Engineer: This site on TusB, from Enterobacterales, mixes hydrophobic side chains with charged ones and exposed backbone. How does an antibody Fv cover the greasy parts while satisfying the polar groups beside them?

The target sequence is: MLHTLRHSPFQCDFSALLRMLGPDDDLLMLEDGVIAALSATESLRALQASGAALFALGDDLVARGLSRYIPVEIRLVDYNGFVALAVKNPQQMVW

The starting Fv is: VH: QVHLVQSGAEVKEPGSSVTVSCKASGGISSYDIISWVRQAPGQGLEWMGGIIPVYGTATSAQRFQGRVTFTADESTTTVYMDLSSLRSDDTAVYYCARAQLVDEDKGYKFGNGPLVSWGQGTLVTVSS VL: EIVMTQSPATLSLSSGERATLSCRASRSVDDDLAWYQQKPGQAPRLLIYDASTLITGFSARFAGSGSGTEFTLTISSLQSEDSAIYYCQQYDDGSPTTFGQGTKVEIK

Co-folded model of the target and the binder:
């Protein structure tokens, strides 16, 4: 399943997202959701423990000046990469 | 995860050319750089150059200029290294590796960045 | 070209000892330095980047430090699985990326 996180983990039901994430899922962080990927945070640690594949929209990081604060393990994607994730996953959930 | 899968080992005559392929499962974006690094038997790591596959922008290390070409096929998410005019000291394991481009405005010039994911390597042997 | 010089060439220690590996750059590379671990028959693995950031999945026994021209990789309590060759890499924007010649760590 593709999960899209558009809101800061402080402004959504992040614990519900964590309960649903598993190793076969893709998570794309975009808009304010890219805050969940910041290095040395509990939100990042929890996402990494889920086993899901973690992606962030690179343009949203650049726009927020956050690119250097994201660990290299998070895959940066463009909008074509977002489309590819949506095509790959028959179901999507928005957060 | 991005998995980099390389083509199989090759044995070549001096003066010939070799092509090593590197397929990136899981896709490639404009933020991906594929760099090429080789390692002669019992020796260290040597950067050869790299490519931003989405843009086709490539750079080669000075010592390989005129002999190495990097290309990409977007439809198959595969990058290629072509090395020509082979000689015995080109015998090495050739690796592709992925880095992330975090500053799109600077164009790819030196293959800079930590190499996050590595292919399994391709042994190229140039007989003497 | 920025020359990366590693020392020592071989570090032979007992299990549980503290290993200290050095990497020196011929000119400043700020914090644009990575460390790689390579075991026989395997590709290198990224261990540390930006001088001190440890890759998820490696033990906290590994620590990187330094900036500018002098960098250190420390293994606080050497384990048998840490036997490998370790390479440093600079990726300064102003020059082609280069690697040190490697330090072999072995358990005696």
């Amino acid at each position: 399943m593709l999960h899209t996180l558009r809101h800061s983990p402080f402004q959504c039901d992040f614990s519900a997202l964590l309960r649903m994430l598993g190793p076969d899922d893709d998570l794309l962080m975009l808009e304010d959701g890219v805050i969940a990927a910041l290095s040395a945070t509990e939100s990042l640690r929890a996402l990494q423990a889920s086993g899901a594949a973690l992606f962030a929209l690179g343009d949203d990081l650049v726009a927020r000046g956050l690119s250097r604060y994201i660990p290299v393990e998070i895959r940066l994607v463009d909008y074509n990469g977002f489309v590819a994730l949506a095509v790959k996953n028959p179901q999507q959930m928005v957060w | 995860q991005v998995h980099l899968v390389q083509s199989g080992a090759e044995v070549k005559e001096p003066g010939s050319s070799v092509t090593v392929s590197c397929k990136a499962s899981g896709g490639i974006s404009s933020y991906d750089i594929i760099s090429w690094v080789r390692q002669a038997p019992g020796q260290g790591l040597e950067w050869m150059g790299g490519i931003i596959p989405v843009y086709g922008t490539a750079t080669s290390a000075q010592r390989f200029q005129g002999r190495v070409t990097f290309t990409a096929d977007e439809s198959t998410t595969t990058v290629y290294m072509d090395l020509s005019s082979l000689r015995s000291d080109d015998t090495a394991v050739y690796y592709c590796a992925r880095a992330q481009l975090v500053d799109e405005d600077k164009g790819y010039k030196f293959g800079n960045g930590p190499l996050v994911s590595w292919g399994q390597g391709t042994l190229v042997t140039v007989s003497s | 070209e920025i020359v990366m010089t590693q020392s020592p060439a071989t570090l032979s220690l007992s299990s549980g000892e503290r290993a200290t590996l050095s990497c020196r750059a011929s000119r400043s590379v700020d914090d644009d330095l990575a460390w790689y671990q390579q075991k026989p028959g395997q590709a290198p693995r990224l261990l540390i980047y930006d001088a001190s950031t440890l890759i998820t999945g490696f033990s906290a026994r590994f620590a990187g430090s330094g900036s500018g021209t002098e960098f250190t990789l420390t293994i606080s309590s050497l384990q048998s699985e840490d036997s490998a060759i370790y390479y440093c890499q600079q990726y300064d924007d102003g020059s082609p990326t280069t690697f040190g010649q490697g330090t072999k760590v072995e358990i005696k």

Analyst: Every structure here is modeled, so each effect on binding is a prediction, not a measurement. Numbering runs sequentially along each chain, without an antibody scheme. Each mutant is built on and compared with the incumbent, the best design so far.

Engineer: Is this binder improved by heavy-chain valine 116 to glutamate?

Analyst: It appears not; predicted binding worsens sharply. Val116, in CDR-H3, rests against target Val72, and the mutant has no reliable placement. Burying a charge against that hydrophobic side chain is probably costly.

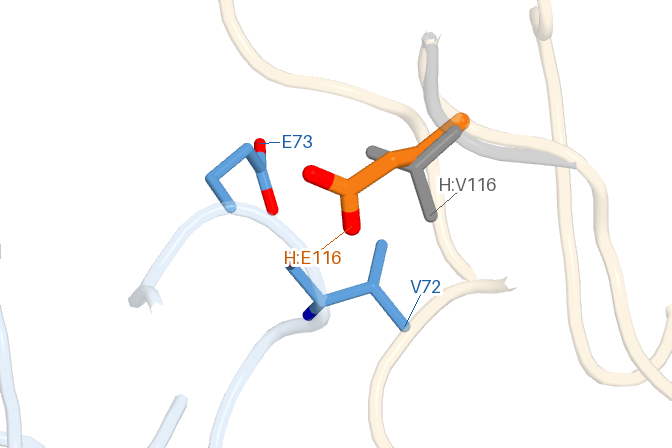
Heavy-chain valine 116 to glutamate, overlaid on the earlier pose, with the old side chain gray, the new orange, and target Val72 and Glu73 blue. In every panel, a dashed line is a polar contact in that particular model; some don't hold up in repeat predictions, and the text doesn't count them.

Engineer: Is heavy-chain glycine 27 to leucine an upgrade?

Analyst: Yes, a predicted upgrade, and the new incumbent. This CDR-H1 position keeps its backbone hydrogen bond to target Arg75 and now reaches target Phe55, Gly81 and Leu85. Covering that nonpolar patch seems to outweigh losing backbone bonds from heavy-chain Gly26 and Ser30.

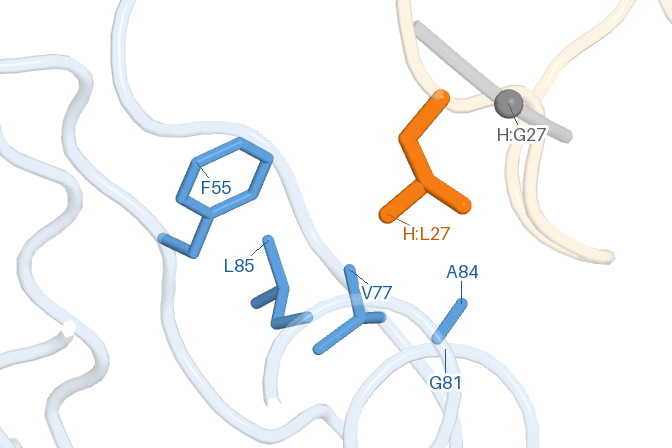
Heavy-chain glycine 27 to leucine, with target Phe55, Gly81 and Leu85.

Engineer: Choose one label for heavy-chain serine 30 to lysine with glutamate 104 to arginine: beneficial, detrimental, or neutral.

Analyst: Detrimental, by prediction. Lys30 trades serine's hydrogen bond to target Asp78 for a salt bridge with target Asp59. Arg104 removes a like charge near Asp59 but finds no lasting partner. The charges look better matched, so the contacts don't readily explain the decline.

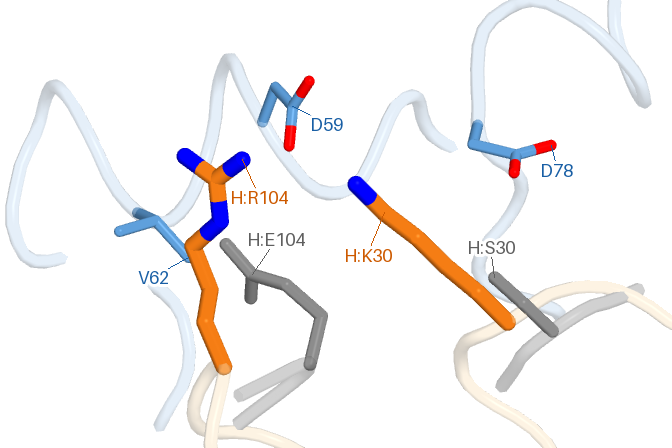
Heavy-chain serine 30 to lysine and glutamate 104 to arginine, with target Asp59 and Asp78.

Engineer: Is the binder improved by heavy-chain isoleucine 33 to valine with aspartate 103 to proline?

Analyst: It appears so in the model, and both carry forward. Neither original residue holds the target, nor does Val33. Pro103, in CDR-H3, nestles against target Val62, Ser67 and Leu76, while heavy-chain Glu104 leaves target Asp59 and hydrogen-bonds to Ser67. Proline's compact ring plausibly suits this surface, though neither mutation is isolated.

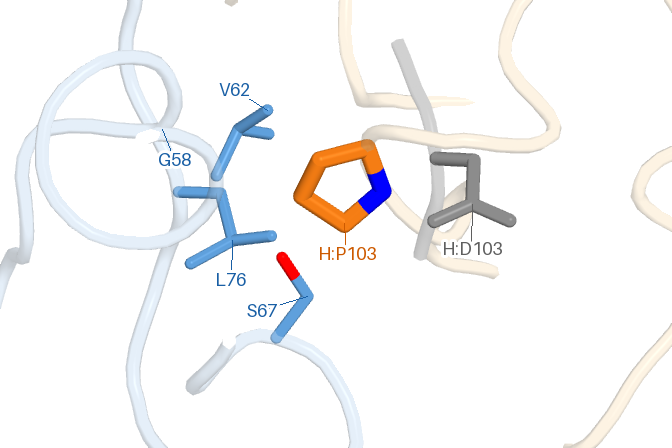
Heavy-chain aspartate 103 to proline, with target Val62, Ser67 and Leu76.

Engineer: Is light-chain threonine 56 to proline an upgrade?

Analyst: No, a predicted downgrade. Thr56, in CDR-L2, hydrogen-bonds to target Gln48 and Glu73, also engaging the latter through its backbone. Proline merely leans on Glu73. Lacking both a hydroxyl and a backbone NH, it probably leaves these polar partners unsatisfied.

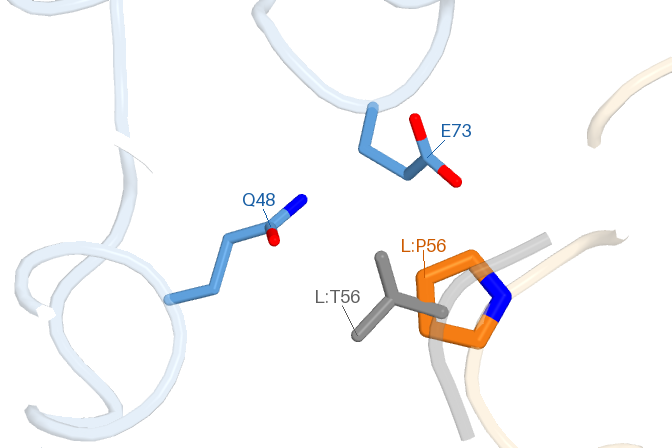
Light-chain threonine 56 to proline, with target Gln48 and Glu73.

Engineer: How would you label heavy-chain glutamine 100 to leucine with light-chain tyrosine 49 to leucine?

Analyst: Strongly detrimental in the prediction, with no dependable binding arrangement. Gln100, in CDR-H3, hydrogen-bonds to the backbone of target Ile74 and Leu76, and framework Tyr49 to that of target Val72. Leucine side chains cannot make these bonds, and either loss could be responsible.

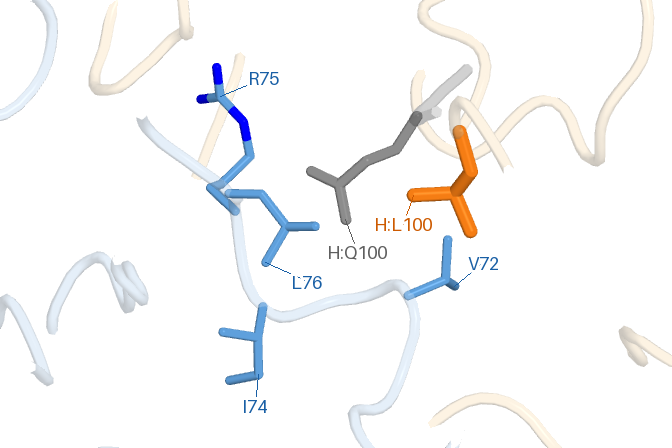
Heavy-chain glutamine 100 to leucine, overlaid on the earlier pose, with target Ile74, Arg75 and Leu76.

Engineer: Is the binder improved by heavy-chain isoleucine 28 to phenylalanine with aspartate 32 to asparagine?

Analyst: It appears not; modeled binding worsens. Ile28 only grazes target Arg75, whereas Asp32 forms a salt bridge with it. Neither replacement holds the target, and neighboring heavy-chain Leu27 and Ser29 lose hydrogen bonds. The missing charge may matter, or phenylalanine may disturb CDR-H1.

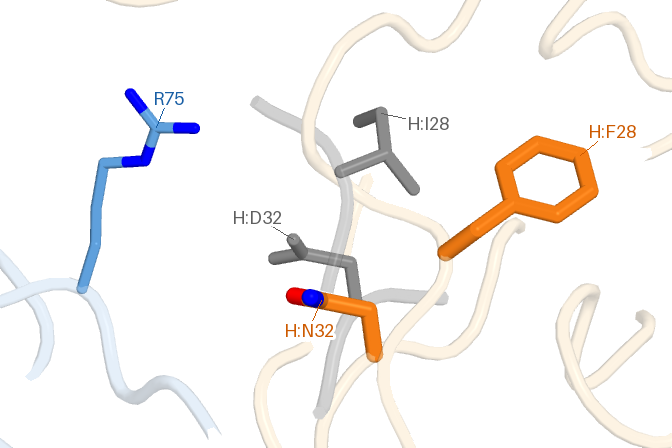
Heavy-chain isoleucine 28 to phenylalanine and aspartate 32 to asparagine, with target Arg75.

Engineer: Is heavy-chain serine 29 to leucine with proline 103 to tryptophan an upgrade?

Analyst: No, a large predicted downgrade. Leu29 gives up serine's hydrogen bond to the target Leu76 backbone and its contact with Val77. Trp103 still touches target Val62 and Leu76 but swaps Ser67 for Gly58. Heavy-chain Gln100 also shifts its bond from Leu76 to target Pro71, suggesting that the added bulk displaces the loops.

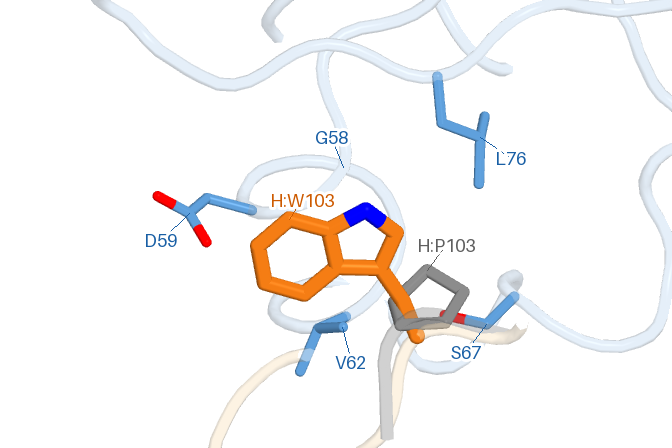
Heavy-chain serine 29 to leucine is paired with the proline 103 to tryptophan mutation shown here beside target Gly58, Val62 and Leu76.

Engineer: Choose a label for heavy-chain glutamate 104 to threonine.

Analyst: Detrimental, as modeled. Glutamate hydrogen-bonds to target Ser67, while the shorter threonine just brushes target Val62. The heavy-chain Pro103 backbone picks up Ser67, but heavy-chain Lys109 comes near the like-charged target Arg68. Glutamate's reach and charge may both be useful.

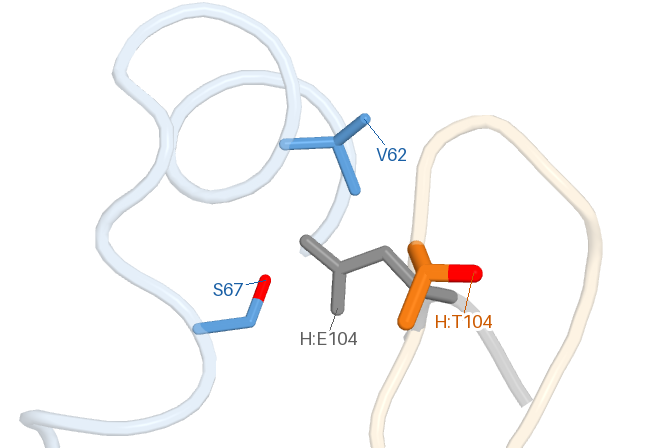
Heavy-chain glutamate 104 to threonine, with target Val62 and Ser67.

Engineer: Is the binder improved by heavy-chain glycine 113 to arginine with valine 116 to isoleucine?

Analyst: It appears so; predicted binding improves, and this becomes the incumbent. Position 113 has no persistent target contact before or after. Ile116 sits against target Val72 as valine does. Its extra carbon may fit more snugly, but the contacts don't settle which mutation helps.

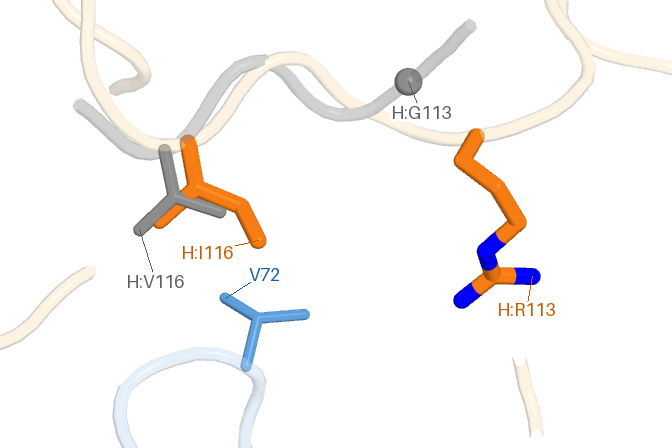
Heavy-chain glycine 113 to arginine and valine 116 to isoleucine, with target Val72.

Engineer: Is heavy-chain leucine 27 to aspartate with tyrosine 31 to arginine an upgrade?

Analyst: No, a severe predicted downgrade, leaving the placement uncertain. In the incumbent, Leu27 touches target Leu85, and Tyr31 of CDR-H1 spreads across target Gly58, Leu76, Val77 and Asp78. Charging both positions probably spoils that largely nonpolar packing.

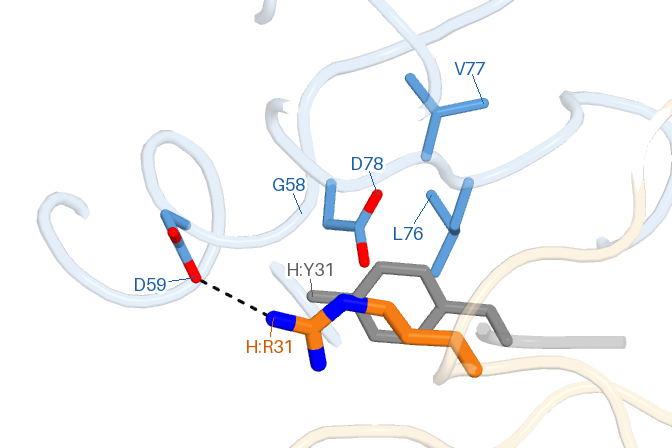
Heavy-chain tyrosine 31 to arginine, with target Gly58, Leu76, Val77 and Asp78.

Engineer: Which label fits heavy-chain glutamine 100 to tryptophan?

Analyst: Detrimental, by a wide predicted margin. Tryptophan lies against target Val72 and Leu76 but loses glutamine's bonds to the Ile74 and Leu76 backbone. This mutation stands alone, so it suggests that hydrophobic bulk cannot replace an amide pairing with the target's exposed backbone.

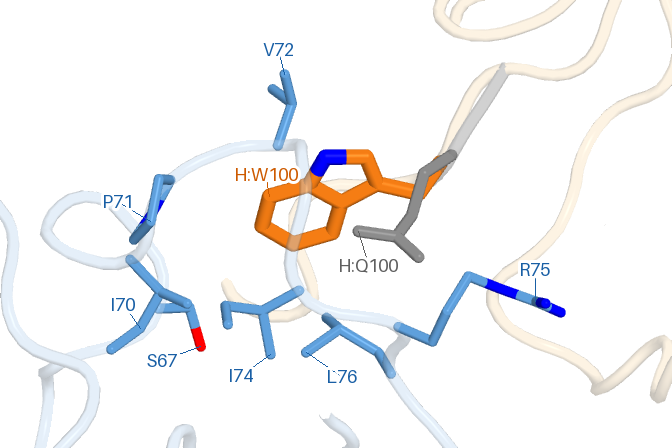
Heavy-chain glutamine 100 to tryptophan, with target Val72, Ile74 and Leu76.

Engineer: Is the binder improved by heavy-chain tyrosine 31 to isoleucine with light-chain threonine 56 to serine?

Analyst: It appears not; computed binding is much worse. Of tyrosine's partners, Ile31 retains only target Leu76. Ser56 keeps the backbone bond to target Glu73 but loses the side-chain bonds to Gln48 and Glu73. Both smaller residues hold less of the target, and either may contribute.

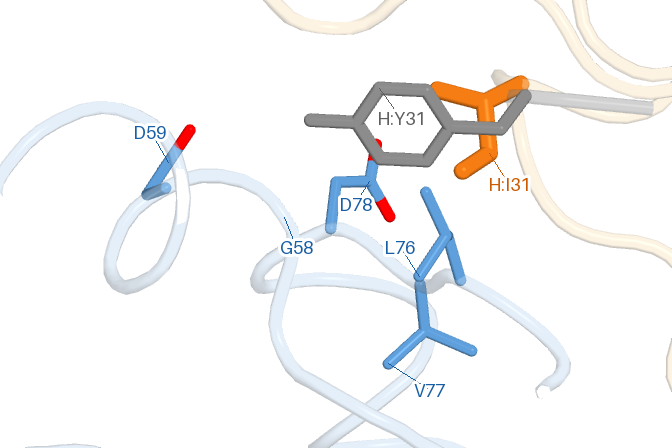
Heavy-chain tyrosine 31 to isoleucine, with target Gly58, Leu76, Val77 and Asp78.

Engineer: Is heavy-chain serine 30 to threonine with tyrosine 31 to glutamate an upgrade?

Analyst: No, a steep predicted downgrade, without a trustworthy pose. Threonine could in principle preserve serine's bond to target Asp78. Glutamate removes the ring and would put negative charge near target Asp59 and Asp78, making it the likelier cause, though unproven.

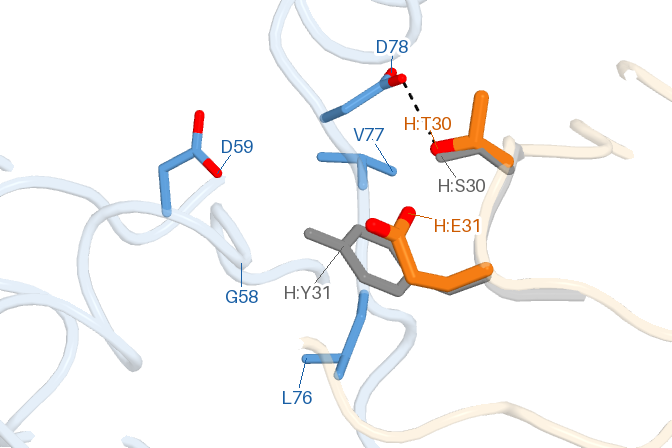
Heavy-chain serine 30 to threonine and tyrosine 31 to glutamate, with target Asp59 and Asp78.

Engineer: Choose a label for heavy-chain tyrosine 31 to histidine.

Analyst: Detrimental, the model says. Histidine keeps target Leu76 and Val77 but loses Gly58 and Asp78, and heavy-chain Pro103 slips off Leu76. Even another aromatic ring falls short, which suggests that tyrosine's breadth matters.

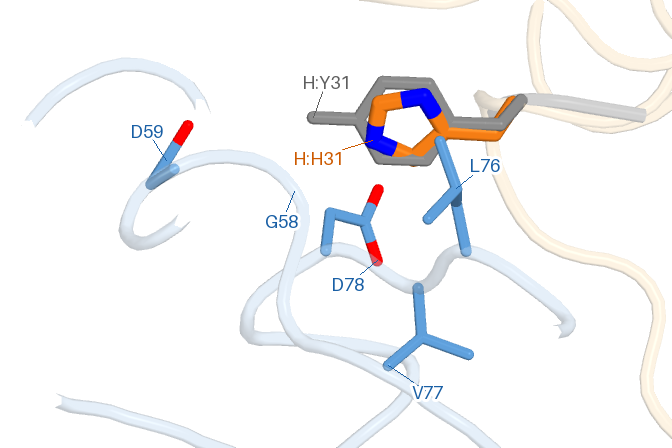
Heavy-chain tyrosine 31 to histidine, with target Gly58, Leu76, Val77 and Asp78.

Engineer: Is the binder improved by heavy-chain proline 103 to alanine with glutamate 104 to threonine?

Analyst: It appears not; predicted binding drops heavily. Ala103 loses target Leu76 and only skims Val62 and Ser67, while Thr104 abandons glutamate's hold on those two. The threonine mutation alone does less harm on an earlier incumbent, hinting that the proline itself contributes.

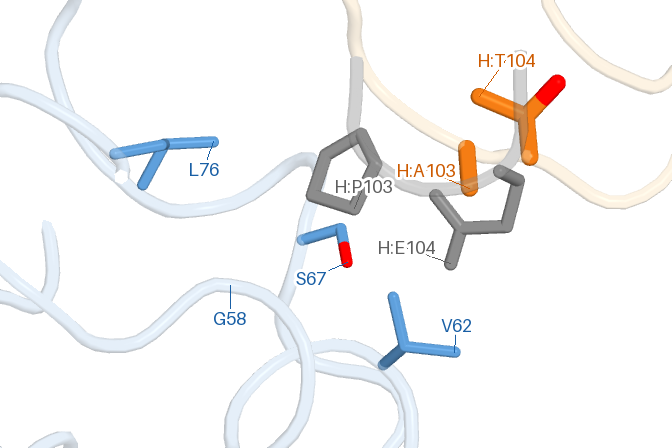
Heavy-chain proline 103 to alanine and glutamate 104 to threonine, with target Val62, Ser67 and Leu76.

Engineer: Which design comes out best overall?

Analyst: The one carrying heavy-chain Leu27, Val33, Pro103, Arg113 and Ile116, with the light chain unchanged. It is predicted to bind far better than the start, with a confidently modeled interface.

Its sequence is: VH: QVHLVQSGAEVKEPGSSVTVSCKASGLISSYDVISWVRQAPGQGLEWMGGIIPVYGTATSAQRFQGRVTFTADESTTTVYMDLSSLRSDDTAVYYCARAQLVPEDKGYKFGNRPLISWGQGTLVTVSS VL: EIVMTQSPATLSLSSGERATLSCRASRSVDDDLAWYQQKPGQAPRLLIYDASTLITGFSARFAGSGSGTEFTLTISSLQSEDSAIYYCQQYDDGSPTTFGQGTKVEIK

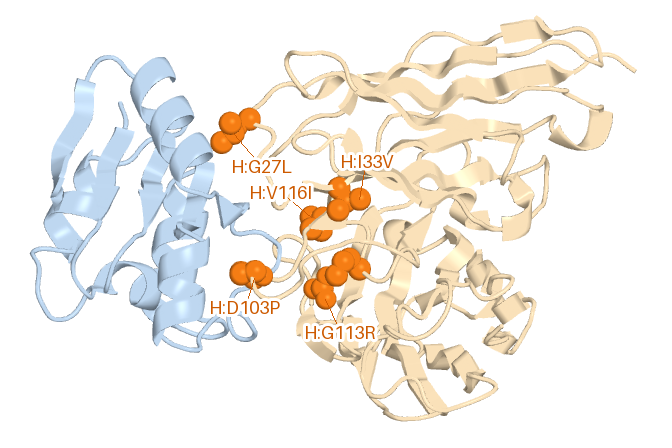
The final complex, with the target pale blue, the binder pale orange, and side chains that differ from the start as orange spheres.

Engineer: So what does this target want from a binder?

Analyst: The predictions favor polar partners along the target's Val72 to Asp78 stretch: heavy-chain Gln100 and Ser29 and light-chain Tyr49 for its backbone, light-chain Thr56 for Glu73 and nearby Gln48, and heavy-chain Asp32 and Ser30 for Arg75 and Asp78. Around these, they favor fitted packing from the heavy chain: Leu27 on target Leu85, the broad Tyr31 ring over Leu76 and Val77, compact Pro103 by Val62, and aliphatic Ile116 on Val72, with Glu104 reaching Ser67. Several of these preferences rest on paired mutations. The predictions disfavor charges on the nonpolar patches, smaller replacements for Tyr31, and trading hydrogen bonds for hydrophobic bulk.